Engineer: The target is Loki profilin-2, from Lokiarchaeum sp., with this sequence: MSEKIEGIIDDLLNVEENADAIAIIGKDGQIVTQTENWNVSNDLEIINELLNEKLALGEKGITSLSIQGIKYMIVENTEERKIGTNITGKGHVLICPIPIGGPGALIAYVNPRAGPRDLLFNVQEYAKKLINLI

The starting binder is this nanobody: EVQLVESGGGVVQPGGSLRLSCAASGFTFSEYDMSWVRQAPGKGPEWVSWINYDGKFKFYADSVKGRFTISRDNSKNTLYLQMNSLRPEDTALYYCARDFGVVEGELGPYSSQGTLVTVSS

How does it sit on the target?

Analyst: With each chain numbered sequentially, not by an antibody scheme, the binder's Trp47, Trp50, Phe59 and Phe100 cover a largely hydrophobic patch formed by target Met73, Val75, Thr85 and Ile87. Binder Asp33 makes a salt bridge with Arg117 on a target helix, while the CDR3 loop reaches the target loops bearing Gly89 and Pro112. These structures and every change in binding are computed, not measured.

Engineer: What does Val103→Ile do in CDR3?

Analyst: Computed binding goes down. Val103 rests against target Pro112, but with the slightly larger isoleucine the nanobody has no reliable placement, so there are no new contacts to explain the loss.

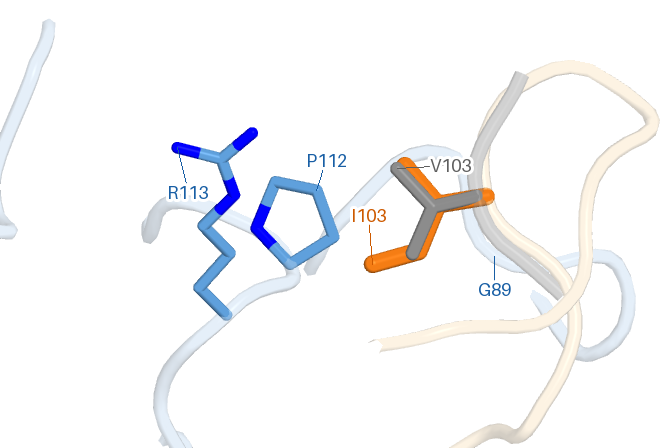
Val103→Ile is shown with the old side chain in gray, the new one in orange, and target Gly89, Pro112 and Arg113 in blue. The close-ups each come from a single predicted structure, whose polar contacts are dashed; the text follows the consensus of the predictions, so the two can differ.

Engineer: How about Tyr53→Asp and Phe57→Tyr in CDR2, with Glu104→Tyr in CDR3?

Analyst: This candidate is a poorer predicted binder. Originally Tyr53 touches target Arg117, Phe57 touches target Lys60, and Glu104 lies against target Pro112 while forming a backbone hydrogen bond with Gly89. The new complex is uncertain, and no single replacement can be blamed.

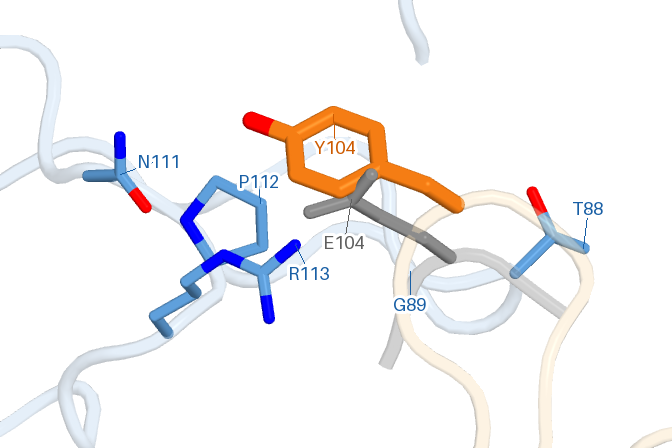
Glu104→Tyr appears with target Gly89, Pro112 and Arg113.

Engineer: And Asp99→Gln, at the start of CDR3?

Analyst: It lowers computed binding. Asp99 sits against target Pro116. Glutamine removes the charge and adds length, but the resulting pose is too doubtful to say which matters.

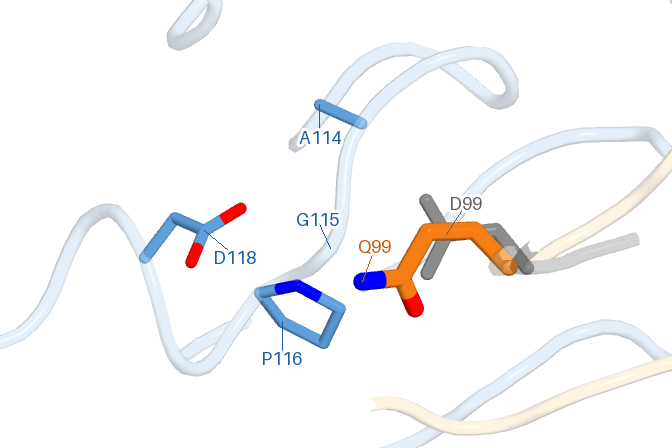
Asp99→Gln is drawn with target Gly115, Pro116 and Asp118.

Engineer: What about Asp99→Ile with Gly105→Leu, further along that loop?

Analyst: Computed binding falls, so the starting design remains the best design so far. The aspartate beside target Pro116 and a glycine that only grazes target Thr88 both become bulky and hydrophobic. No dependable pose emerges to show what they do.

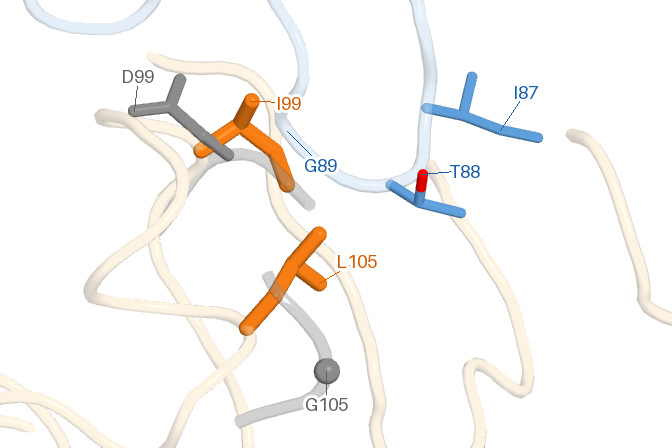
Asp99→Ile and Gly105→Leu are shown with target Ile87, Thr88 and Gly89.

Engineer: What happens with Phe100→Asn, also in CDR3?

Analyst: Computed binding goes up, and the replacement is kept. Phenylalanine lies against target Val75, Thr85 and Ile87, whereas asparagine hydrogen-bonds to the backbone of target Asn86. Binder Trp50 gains contact with target Met73 and Thr85, and binder Asp33 settles against target Arg117. The smaller, polar side chain may satisfy the loop backbone while letting its neighbours move closer.

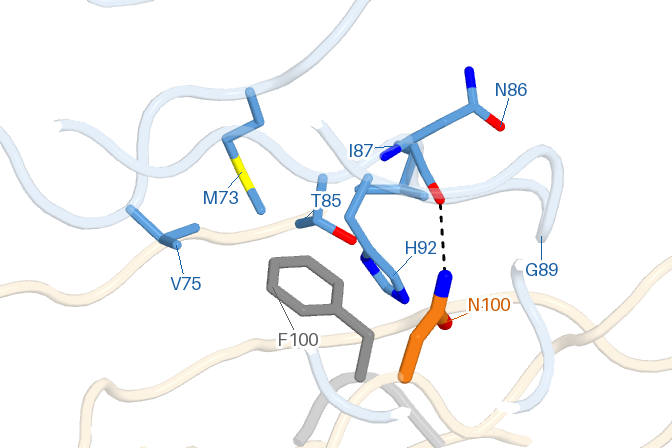
Phe100→Asn appears with target Val75, Thr85, Asn86 and Ile87.

Engineer: From there, what do Asn100→Ser and Val102→Gln do?

Analyst: They give a poorer predicted binder. Asn100's bond to target Asn86 disappears, as do Val102's packing against target Thr88 and its backbone bond to Gly89. The nanobody sits differently, and neither new residue keeps a consistent contact. Serine may be too short, though its effect cannot be separated from glutamine's.

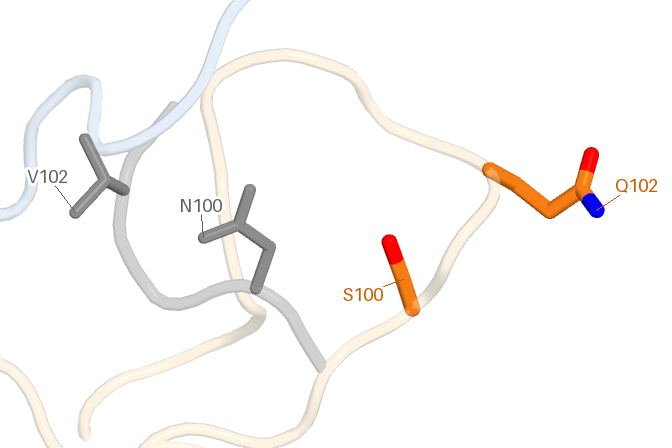
Asn100→Ser and Val102→Gln are shown, with no target residue near enough to draw.

Engineer: How about Tyr32→Lys in CDR1 with Val103→Gln?

Analyst: Computed binding drops sharply. Tyr32 hydrogen-bonds to target Asp118, and Val103 leans on target Pro112 and Arg113. Disturbing both sites could be costly, but the candidate has no trustworthy pose to confirm that.

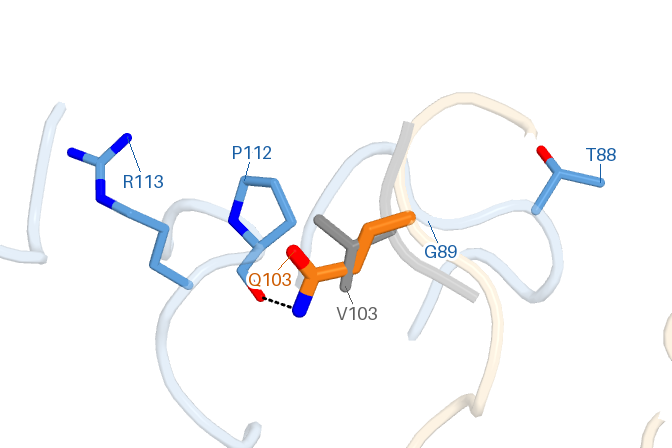
Val103→Gln is drawn with target Gly89, Pro112 and Arg113.

Engineer: And Asp33→Tyr, next door in CDR1?

Analyst: Computed binding stays about level, so it is not kept. Tyrosine gives up the salt bridge to target Arg117, but lies against Val75, Pro116 and Arg117 and hydrogen-bonds to Glu76. Binder Glu31, Tyr32 and Trp50 gain contacts, while Trp47 and Trp50 leave target Met73 and Phe57 leaves target Lys60. The gains and losses appear to cancel.

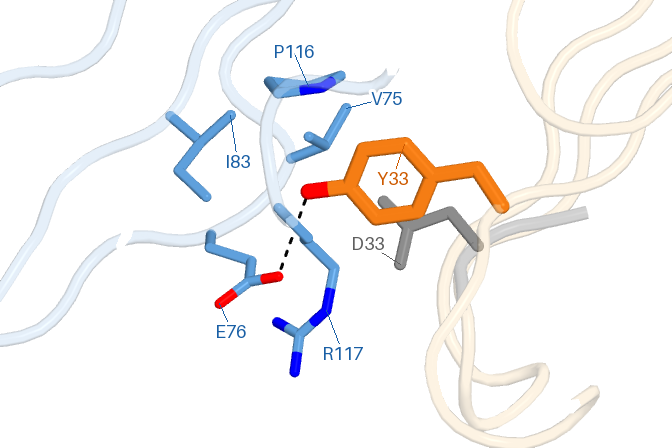
Asp33→Tyr appears with target Val75, Glu76, Pro116 and Arg117.

Engineer: What if Asp33→Tyr comes with Phe57→Ile?

Analyst: That is a better predicted binder, and both replacements join Asn100 in the best design so far. Tyr33 makes the contacts just described, while position 57 trades target Lys60 for Val75. Only Ile57 distinguishes this from the previous candidate, so it helps when Tyr33 is present, probably because its compact hydrophobic side chain suits the valine.

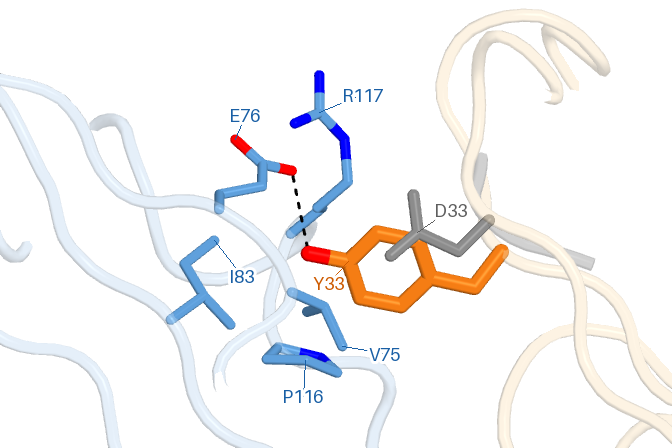
Asp33→Tyr is shown among target Val75, Glu76, Ile83, Pro116 and Arg117.

Engineer: What about Ser30→Lys and Glu31→Asp in CDR1, plus Asn100→His?

Analyst: There is little change in computed binding. Position 30 has no lasting contact either way, and position 31 keeps its backbone hydrogen bond to target Arg117. Histidine exchanges asparagine's bonds to target Thr85 and Asn86 for backbone bonds and packing along Ile87 to Gly89. Binder Glu104 gains a salt bridge to target Arg113, but Trp47 and Trp50 lose target Ile87, and binder Asp99 nears the like-charged target Asp118, perhaps offsetting the gains.

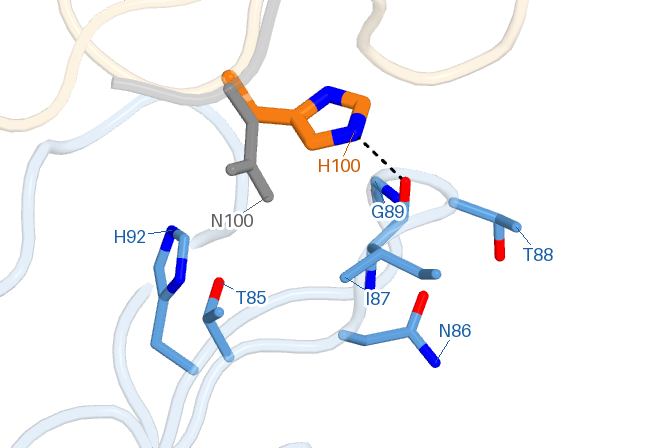
Asn100→His is drawn with target Thr85 through Gly89 and His92.

Engineer: And Glu31→Asp, Asn100→His and Val103→Ile together?

Analyst: Computed binding goes down. Asp31 and Ile103 preserve their predecessors' contacts, and His100 again lies along target Ile87 to Gly89. However, binder Trp47 and Trp50 lose target Ile87, Trp50 also loses target Thr85, and binder Asp99 approaches target Asp118. Thinner coverage of the hydrophobic patch is a plausible cause.

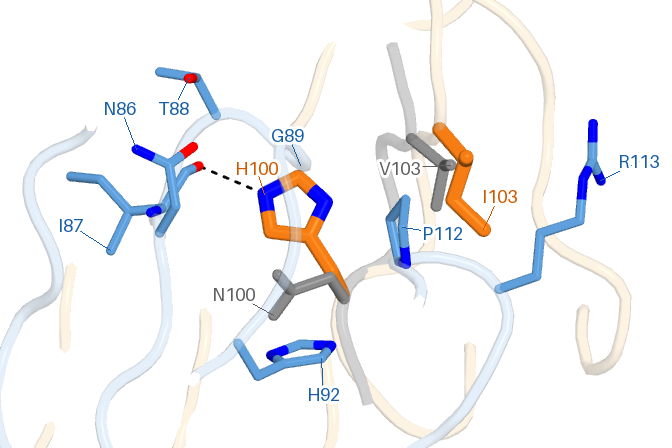
Asn100→His and Val103→Ile appear with target Ile87, Gly89, Pro112 and Arg113.

Engineer: What do just Glu31→Asp and Asn100→His give?

Analyst: Predicted binding roughly matches the best design so far, which stays in place. Asp31 retains the bond to target Arg117. His100 keeps asparagine's bonds to target Thr85 and Asn86 and adds contact with Ile87 and His92, while binder Trp50 loses target Ile87. By comparison, Ile103 is a liability in the previous candidate.

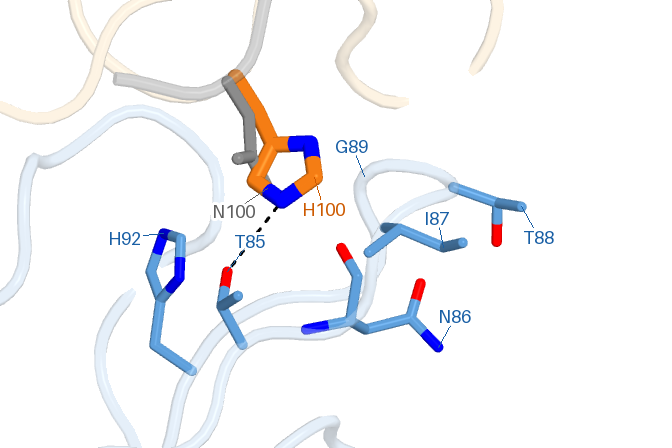
Asn100→His is shown with target Thr85, Asn86, Ile87 and His92.

Engineer: How about Glu31→Asp and Asn100→His with Asn52→Asp in CDR2?

Analyst: This is a far poorer predicted binder. Asn52 hydrogen-bonds to the backbone of target Val75, whereas aspartate, which lacks the amide donor, finds no stable partner. His100 bonds extensively along target Asn86 to Gly89, yet binder residues 31 to 33 lose contacts with target Glu76, Arg117 and Asp118. Asp52 is the only difference from the previous candidate, so it accounts for the drop in this setting.

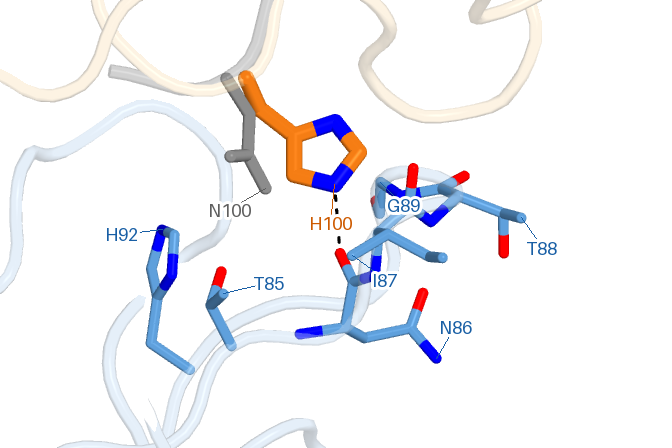
Asn100→His appears with target Asn86, Ile87, Thr88 and Gly89.

Engineer: And Asn52→Asp with Asn100→His, leaving Glu31 alone?

Analyst: Computed binding again falls steeply. Position 52 loses its bond to target Val75, and His100 lies along target Ile87 to Gly89. Binder Trp50 comes off target Ile87, and binder Pro109 off target Arg113. The histidine's contacts apparently cannot compensate.

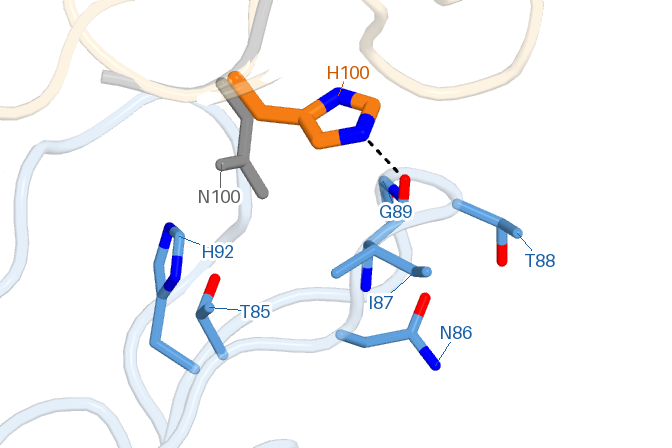
Asn100→His is drawn with target Ile87, Thr88, Gly89 and His92.

Engineer: What happens with Tyr32→Arg, Phe59→Leu and Val103→Ile?

Analyst: Computed binding is essentially unchanged, and none is carried forward. Arg32 replaces tyrosine's hydrogen bond and packing at target Asp118 with a salt bridge, but binder Arg98 loses its own bridge there. At the edge of CDR2, Phe59 covers target Met73, Val75 and Ile87, whereas the smaller leucine only brushes Met73 and Ile87. Ile103 keeps valine's partners, and binder Val102 gains a backbone bond to target Gly89, which may help balance the losses.

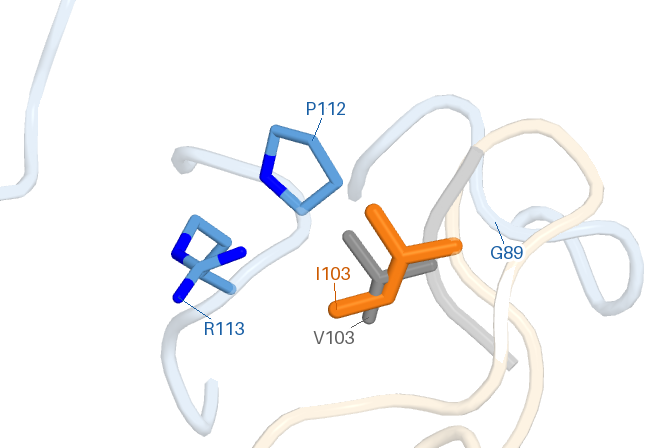
Val103→Ile appears with target Gly89, Pro112 and Arg113.

Engineer: How about Asn52→Asp, Asn100→His and Val103→Ile?

Analyst: Computed binding goes up, and all three are kept. His100 leaves asparagine's partners, target Thr85 and Asn86, to nestle against Gly89, His92 and Pro112 and hydrogen-bond to the Gly91 backbone. Binder Glu31 gains a salt bridge to target Arg117, and binder Asp99 a hydrogen bond to target His92. Asp52 only skims target Val75, and binder Arg98 loses its bridge to target Asp118.

Adding Ile103 thus reverses the predicted effect of the Asp52 and His100 pair. It touches target Pro112 and Arg113 just as valine does, so its own contacts do not explain why. The combination may let CDR3 seat the histidine differently.

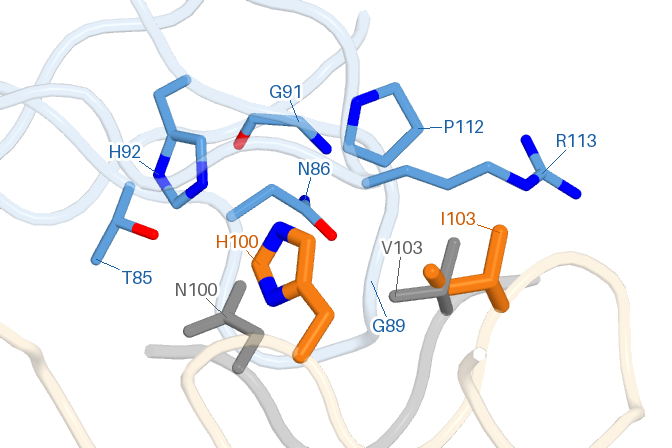
Asn100→His and Val103→Ile are shown with target Gly89, Gly91, His92, Pro112 and Arg113.

Engineer: What does Trp50→Met do, at the start of CDR2?

Analyst: It makes a much poorer predicted binder. Tryptophan spans target Val75, Thr85 and Ile87, while methionine reaches only Thr85. Binder Tyr33 turns from target Glu76 toward Thr85 and His92, and binder Tyr32 loses packing against target Gly115 and Asp118. The broad ring probably both covers the patch and keeps neighbouring side chains in position.

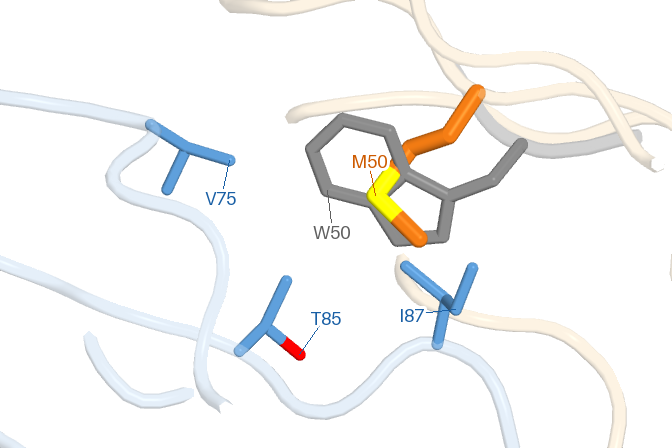
Trp50→Met is drawn with target Val75, Thr85 and Ile87.

Engineer: Which design is best overall?

Analyst: The one carrying Asp33→Tyr, Asn52→Asp, Phe57→Ile, Phe100→His and Val103→Ile. It is a far better predicted binder than the start, and its interface is modelled with confidence. Its sequence is: EVQLVESGGGVVQPGGSLRLSCAASGFTFSEYYMSWVRQAPGKGPEWVSWIDYDGKIKFYADSVKGRFTISRDNSKNTLYLQMNSLRPEDTALYYCARDHGVIEGELGPYSSQGTLVTVSS

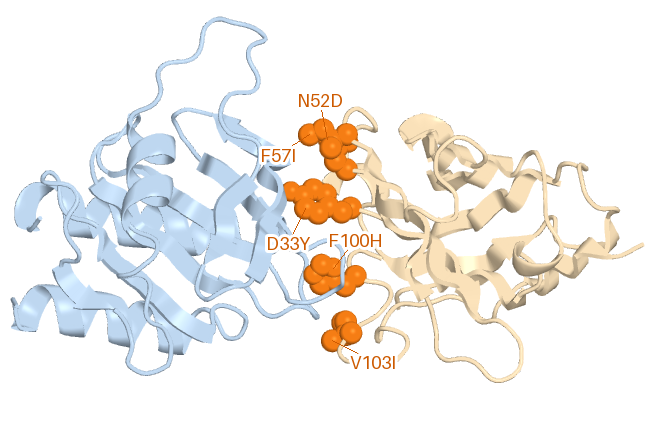
The whole final complex shows the target in pale blue and the binder in pale orange, with side chains that differ from the start as orange spheres.

Engineer: So what does this target want from a binder?

Analyst: The predictions favor broad hydrophobic coverage of target Met73, Val75, Thr85 and Ile87, supplied by aromatic rings at binder positions 47, 50 and 59 and a compact isoleucine at 57. Alongside Ile57, they favor a tyrosine at 33, whose ring packs while its hydroxyl can reach target Glu76. The target helix takes polar partners, with binder Glu31 meeting its Arg117 and binder Tyr32 its Asp118.

At binder position 100, they favor a side chain that hydrogen-bonds to the target's loop backbone: asparagine or, better, histidine accompanied by both Asp52 and Ile103, the latter lying against target Pro112 and Arg113. They argue against replacing Trp50 with methionine, changing Asp99 to glutamine, or introducing Tyr32→Lys and Val103→Gln together. Asp52, His100 and Ile103 are best treated as a set, since no candidate carrying only part of it improves computed binding.